# Design review: a minibinder against ribonuclease P protein

The target was the ribonuclease P protein component from Actinomycetota.

Target sequence: MLPAQYRMTRSTEFGATVSRGTRAAQPDLVLYTLRSDETGEPGPRVGLIVSKAVGNAVVRHRVSRRLRHAARGILERLDSRDRVVIRALPRSRDAGTQRFEQELHTALDRIHARTITARNGAPS

Starting binder sequence: DEEDLERVRRFAREAMGIIKKMAPGDKKYYRRLRRLYDRVDEDNLDEILRQMMEVVVEYIMDYEDNEEAQEEAFELLDQIREFRARRRRRRRRQ

In silico complex, binder last:
Amino acid sequence: MLPAQYRMTRSTEFGATVSRGTRAAQPDLVLYTLRSDETGEPGPRVGLIVSKAVGNAVVRHRVSRRLRHAARGILERLDSRDRVVIRALPRSRDAGTQRFEQELHTALDRIHARTITARNGAPS
Amino acid sequence: DEEDLERVRRFAREAMGIIKKMAPGDKKYYRRLRRLYDRVDEDNLDEILRQMMEVVVEYIMDYEDNEEAQEEAFELLDQIREFRARRRRRRRRQ
């Protein structure tokens, strides 16, 4: 399970992360990441959005639990300034924790590749 | 660009409609969107869109009881992101 200190709880953090963050879509989830220099709460912070499109309350709790477990696998790749939102897609109701973890790593790799390219100024 | 201006105004009206559906008694987030709608101008479209996305997401997370409206809100956010991306591609060609 994702420890409470890493859970995103403020709606303003969700808003900033989704609106200003870098987005990477996977088959079962969408990952949003934002690097923030604000000195509020220490991070990293990970938030989940699991809507009715995923299923009923039982299914949504199951998906949320699997996502929190999978999110532990990417914590080492984050630092205190990172804010991450994971939005579950409808297919996620049939995805296991290992698949979620794999997709989170892939999505993060894609986001990091774009960040490095932008920082170095795209090839000439 | 009048076409882009009208599209952004429509996004704002759609966002206000979703918020009214989720919590019709709350005026705070609705008023924030109304102010954004009133401020739309050809020079600030991207900033208005970004701020609209912030308001909509904040509202969703504060008022989680209406799941149908949440799906409509995320569909709108995806449309807004796509629109911003298409505008960026067009502006690079100019």

Binding was never measured, and every structure and outcome here is a computed prediction.

## Helices 3 and 4 across the target surface

In round 1, R81E was predicted to render the binder far more potent at binding than the starting design. On binder helix 4, R81 had hydrogen-bonded to the backbone of target V18, but its positive charge lay against target R23. Glutamate instead formed a salt bridge with R23 and a hydrogen bond to target Y32. Binder R50 also gained a hydrogen bond to target S19, and binder M53 reached target V18. Turning repulsion into attraction probably drove the gain. This variant became the reference, the best design so far and the base for further mutations.

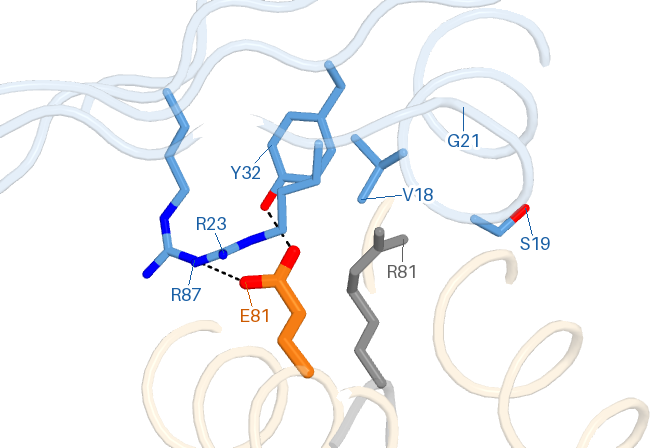
R81E near target V18, R23, Y32 and R87, with the old side chain gray, the new one orange and target residues blue. Dashes in these pictures mark polar contacts in a single prediction; the discussion ignores those that don't recur across predictions.

The E58A variant of round 2 was expected to leave the binder less able to bind. On helix 3, E58 had rested against target S11 and T12. Alanine reached only S11, and binder R50 lost its hydrogen bond to target S19. The shorter side chain may have left T12 uncovered, and the mutation was dropped.

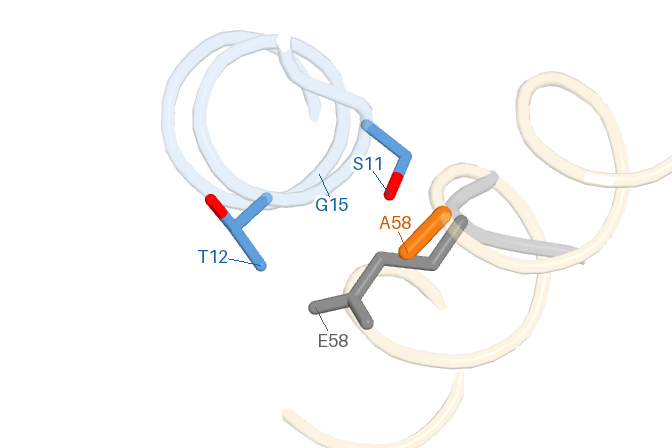
E58A beside target S11, T12 and G15.

As modelled in round 3, E54D+E58T left the binder about as sticky toward the target as the reference, which stayed in place. Aspartate still met target G15, and threonine, unlike alanine, touched both target S11 and T12. Binder R50 again lost its hydrogen bond, suggesting that T12 had been the more important loss in round 2.

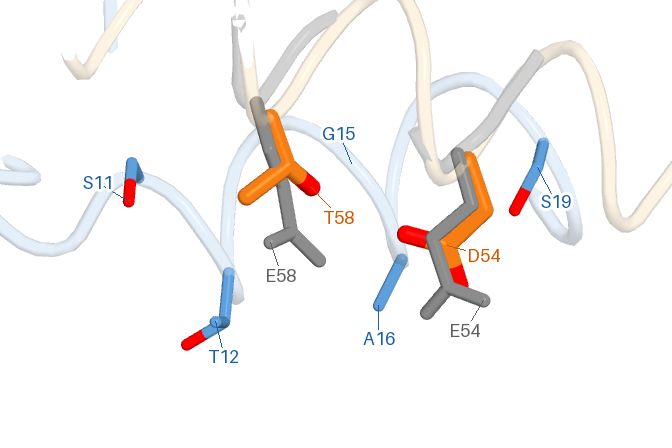
E54D+E58T with target S11, T12 and G15.

As for F74V in round 4, the binder was predicted to hold the target much as the reference did. On helix 4, the phenylalanine ring had spanned target I49, S51 and R87, whereas valine kept only S51. The ring therefore appeared dispensable, though the mutation was not adopted.

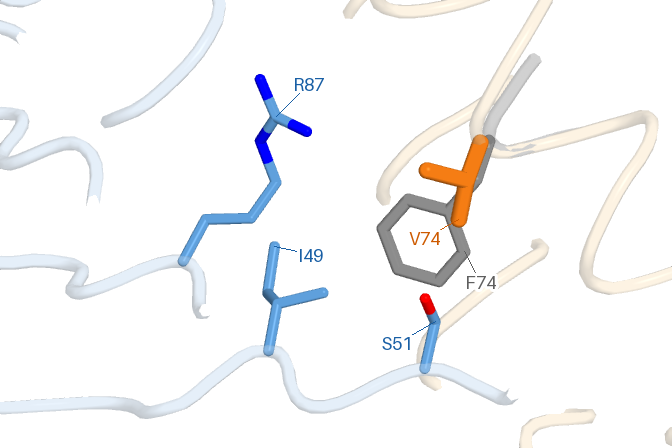
F74V among target I49, S51 and R87.

In round 5, M53E+M61F made a looser binder by prediction and was discarded. Both positions lay on helix 3. E53 kept methionine's contacts with target V18 and S19, but put a charge against the nonpolar valine. F61 stayed on target S11 and F14 while trading I49 for T9. Elsewhere, binder E71 gained a salt bridge to target K52, and binder F74 left target R87. Either the charge or the bulky ring could have been responsible.

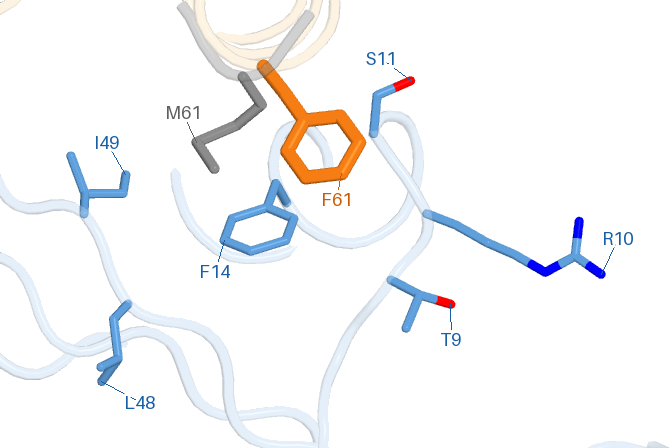
M61F with target T9, S11, F14 and I49.

In round 6, M61V+F74L was computed to render the binder more potent at binding. V61 retained target S11 and F14, and L74 retained target R87. Both gave up target I49, and position 74 also left target S51. Lost contacts did not explain an improvement; the smaller nonpolar side chains may have let the helices settle more comfortably. Neither mutation was tested alone, and the pair joined R81E in the new reference.

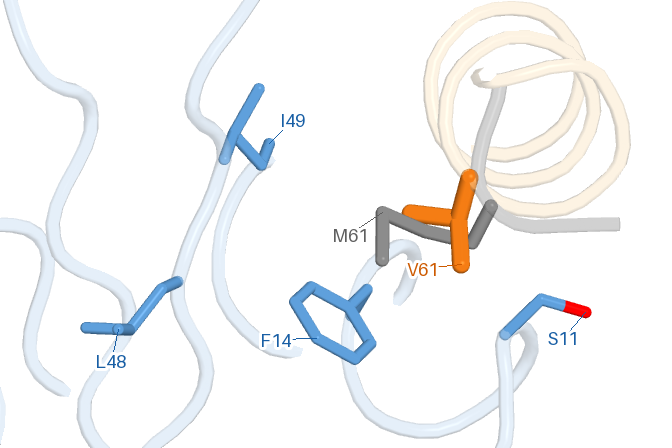
M61V beside target S11, F14 and I49.

## Around the target's arginines and lysine

The L77E variant of round 7 was predicted to be less able to bind and was not kept. On helix 4, leucine had made a nonpolar contact with target V18. Glutamate exchanged this for a hydrogen bond to target Y32 and a salt bridge with target R87. Meanwhile, binder E81 lost its bonds to target R23 and Y32, and binder R50 its bond to target S19. The new acid seemed to compete with E81 while sacrificing useful packing.

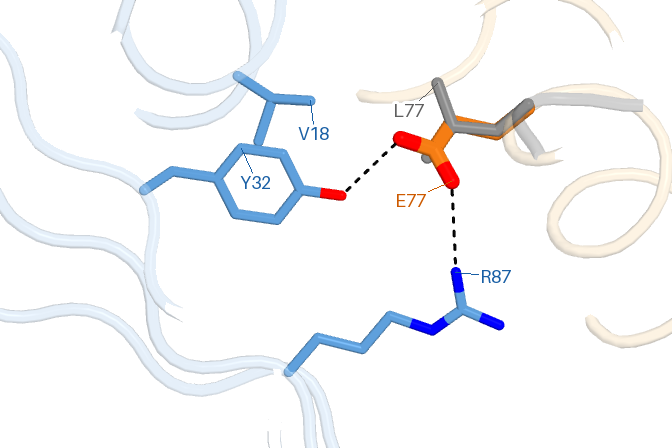
L77E with target V18, Y32 and R87.

In the model for round 8, E67D rendered the binder scarcely more or less sticky. Either acid at this helix 4 position leaned against target K52, so the extra length of glutamate appeared unnecessary. The reference was unchanged.

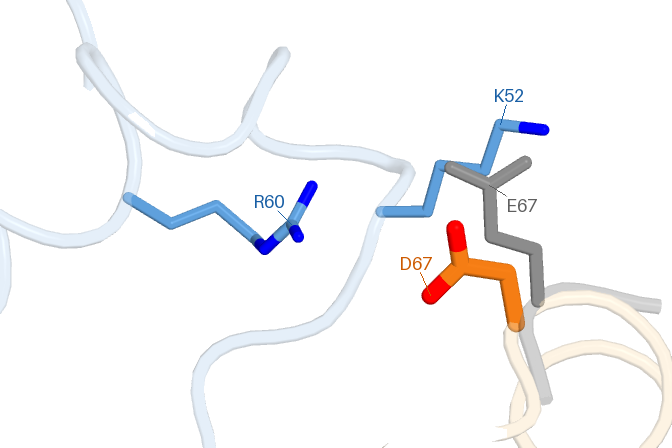
E67D near target K52 and R60.

With K27R+E54A in round 9, the binder was expected to bind about as tightly as the reference, and neither mutation was retained. Position 27, on helix 2, made no lasting contact with the target as lysine or arginine. A54 still met target G15, suggesting that this contact needed no charge. The hydrogen bond from binder R50 to target S19 disappeared without evident cost.

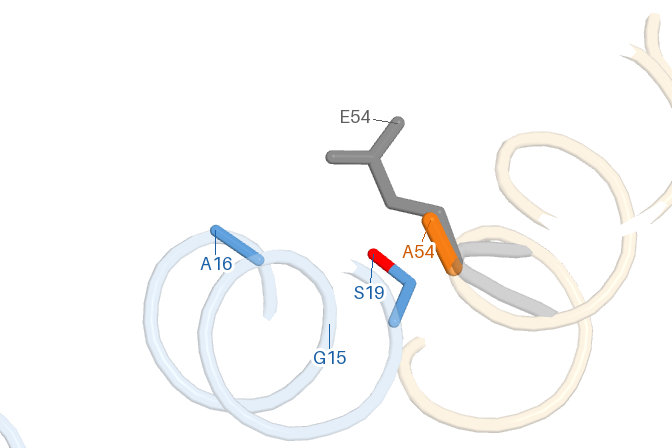
E54A beside target G15, A16 and S19.

In round 10, R50Y+E64K made the predicted binding neither appreciably tighter nor looser, so the reference stood. On helix 3, tyrosine lay along target S19 and R20 as arginine had, with a backbone hydrogen bond to S19. Removing the like charge beside R20 brought no evident benefit in this pair. Binder position 64, in a loop, had no consistent target partner before or after.

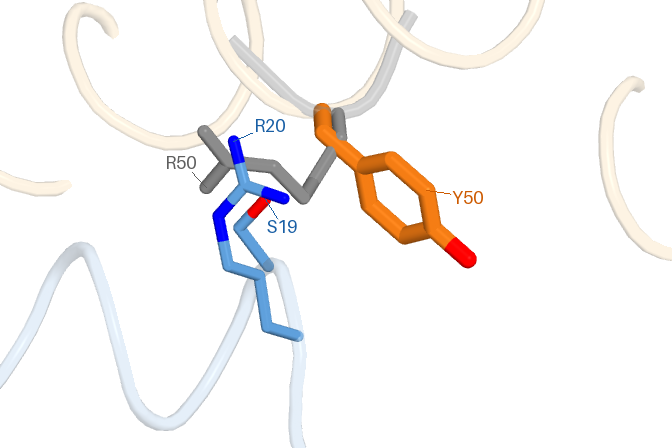
R50Y against target S19 and R20.

## The patch around target F14 and I49

In round 11, V61T+E71M was predicted to render the binder less potent at binding and was set aside. Threonine kept valine's contacts with target S11 and F14. On helix 4, E71 had only grazed target K52 and A53, whereas methionine settled against K52; binder L74 also reached target I49. These contacts did not explain the decline. A hydroxyl beside the F14 ring or the loss of an acid near K52 could have contributed.

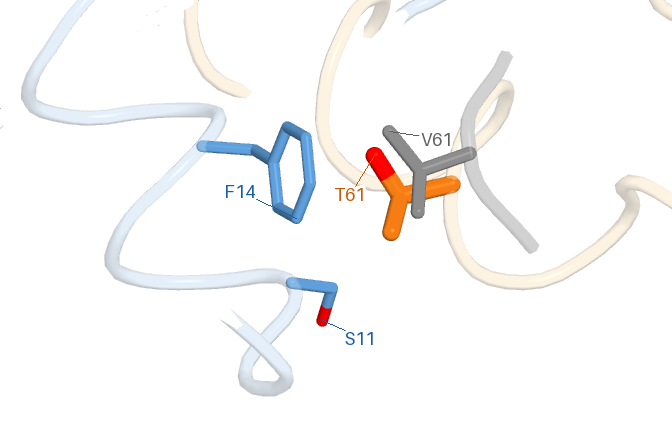
V61T beside target S11 and F14.

The V57D+I60V variant of round 12 was computed to be far less able to bind and was rejected. On helix 3, V57 had nestled among target F14, G15 and V18, while I60 only brushed target I49. The variant could not be placed reliably on the target, so its contacts were unknown. Putting a charge into a nonpolar patch, away from water, was the likelier cause, although V57D was not isolated.

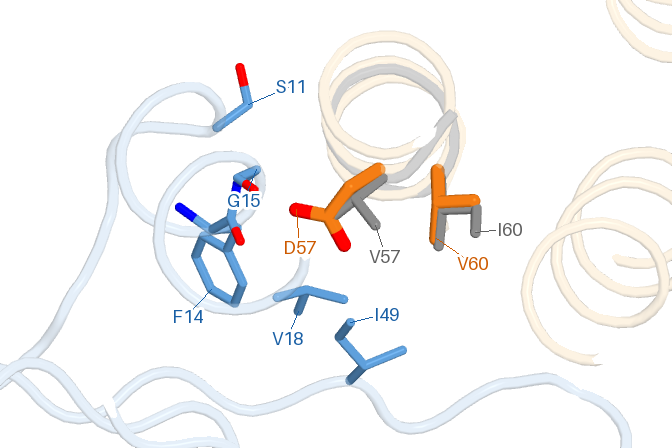
V57D+I60V laid onto the earlier design's pose, near target F14, G15, V18 and I49.

As modelled in round 13, E58N+V61Y rendered the binder far less sticky, and the reference remained. N58 kept target S11 and hydrogen-bonded to the backbone of target G15, but left T12. Y61 kept target S11 and F14 and bonded to the backbone of target T9, while binder R50 lost its bond to target S19. The loss of T12 echoed round 2, and the ring at position 61 echoed round 5. Either may have outweighed the new hydrogen bonds.

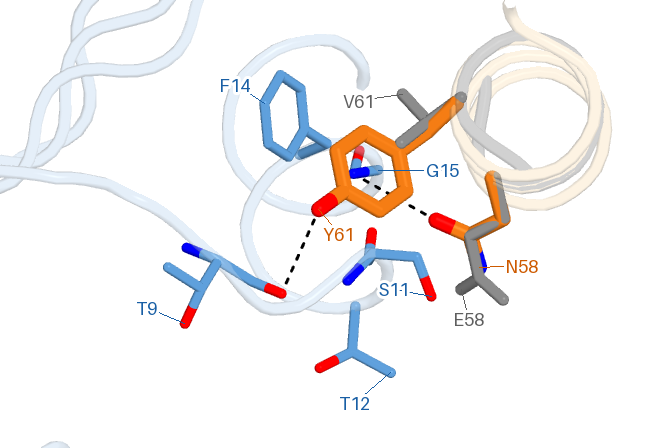
E58N+V61Y with target T9, S11, T12, F14 and G15.

As for E71W+L74Y in round 14, the binder was predicted to hold the target far more loosely, and the pair was dropped. Tryptophan lay against target A53, replacing glutamate's faint contacts with K52 and A53. Tyrosine met target I49 and S51 instead of R87, which gained a salt bridge with binder E81. Phenylalanine had been tolerated at position 74, so the added hydroxyl, the combined bulk or the lost acid seemed likelier causes than a ring there as such.

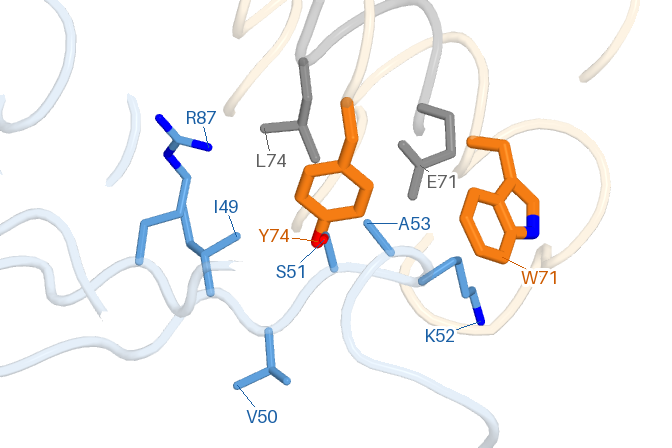
E71W+L74Y near target I49, S51, K52, A53 and R87.

## Helix 3 beside target G15, S19 and R20

In round 15, R50L made a looser binder by prediction and was not adopted. Leucine kept target R20 but lost contact with target S19, and binder M53 parted from target V18. Binder E47 and E54 gained salt bridges with R20, and binder L74 reached target I49, without making up the difference. Because the S19 hydrogen bond had been expendable before, the lost packing on S19 and V18 was the more plausible cause.

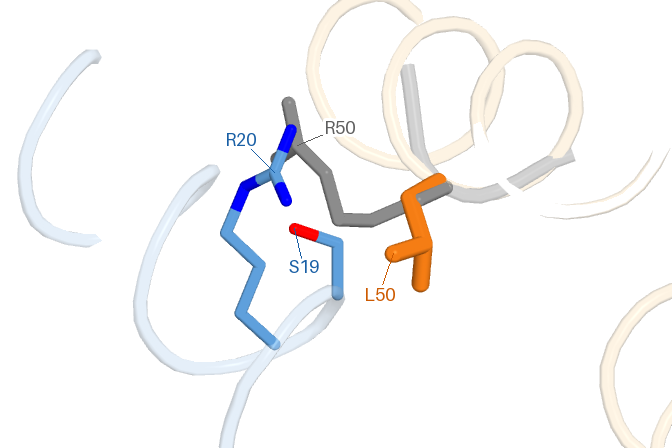
R50L beside target S19 and R20.

In round 16, E54A alone was expected to leave the binder about as potent at binding as the reference, which was retained. Alanine preserved the contact with target G15, and binder R50 lost its hydrogen bond to target S19. This agreed with round 9 and suggested that neither the acid nor that bond was essential.

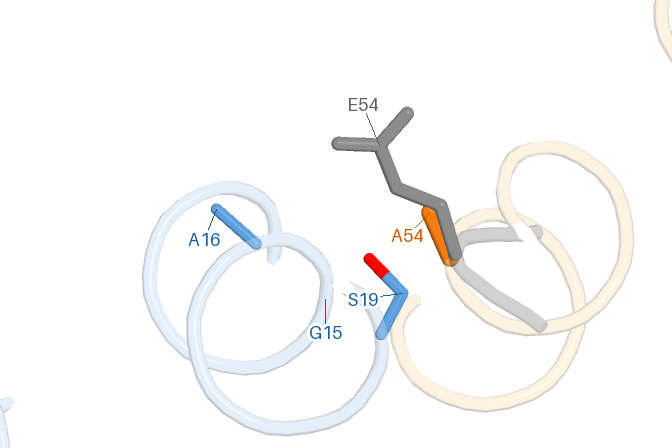
E54A with target G15, A16 and S19.

The R50N+E54L variant of round 17 was predicted to leave the binder far less able to bind and was discarded. Asparagine only skimmed target S19 and no longer reached R20, while leucine still met target G15. Reduced coverage at position 50 fitted the R50L result, but a penalty from leucine at position 54 could not be excluded.

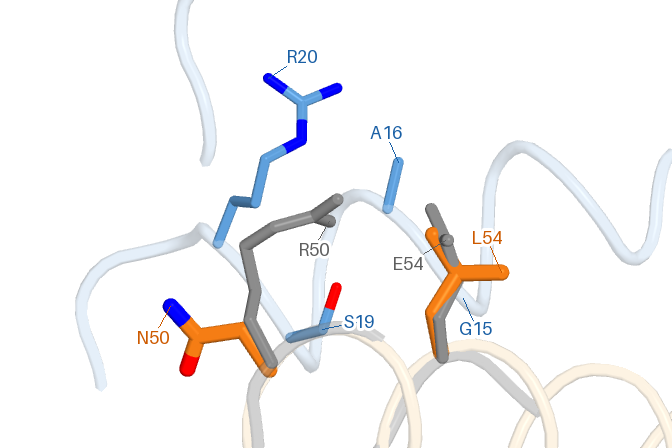
R50N+E54L near target G15, A16, S19 and R20.

## The interface as a whole

The best design was the reference from round 6, carrying M61V+F74L+R81E. It was predicted to bind far better than the starting design, and its interface was modelled with confidence.

Final binder sequence: DEEDLERVRRFAREAMGIIKKMAPGDKKYYRRLRRLYDRVDEDNLDEILRQMMEVVVEYIVDYEDNEEAQEEALELLDQIEEFRARRRRRRRRQ

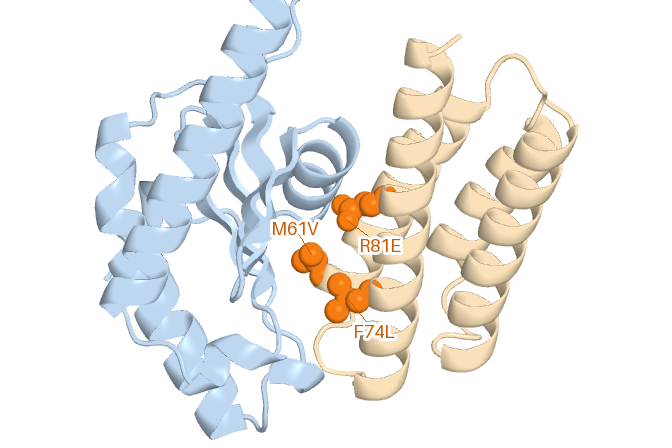
The final complex, with the target pale blue, the binder pale orange and the side chains of M61V+F74L+R81E as orange spheres.

The predictions most clearly favored an acid at binder position 81, facing target R23 and Y32, with binder D78 paired to target R87 nearby. They also favored nonpolar side chains over target F14 and V18, supplied by binder M53, V57, V61 and L77. Compact valine at 61 did best alongside leucine at 74. At the edges, the preferred residues appeared to be those spanning neighboring target residues: glutamate or threonine at 58 across target S11 and T12, and arginine or tyrosine at 50 across target S19 and R20. Binder position 54 tolerated alanine or aspartate, and 67 accepted either acid.

The predictions disfavored arginine at binder position 81, glutamate at 77, alanine at 58 and leucine at 50. Acids at 53 or 57, polar or aromatic residues at 61, large nonpolar residues at 71 and asparagine at 50 or 58 also looked best avoided, though each was seen only in a pair. New salt bridges and hydrogen bonds did not reliably improve predicted binding, particularly when existing packing was lost along the way.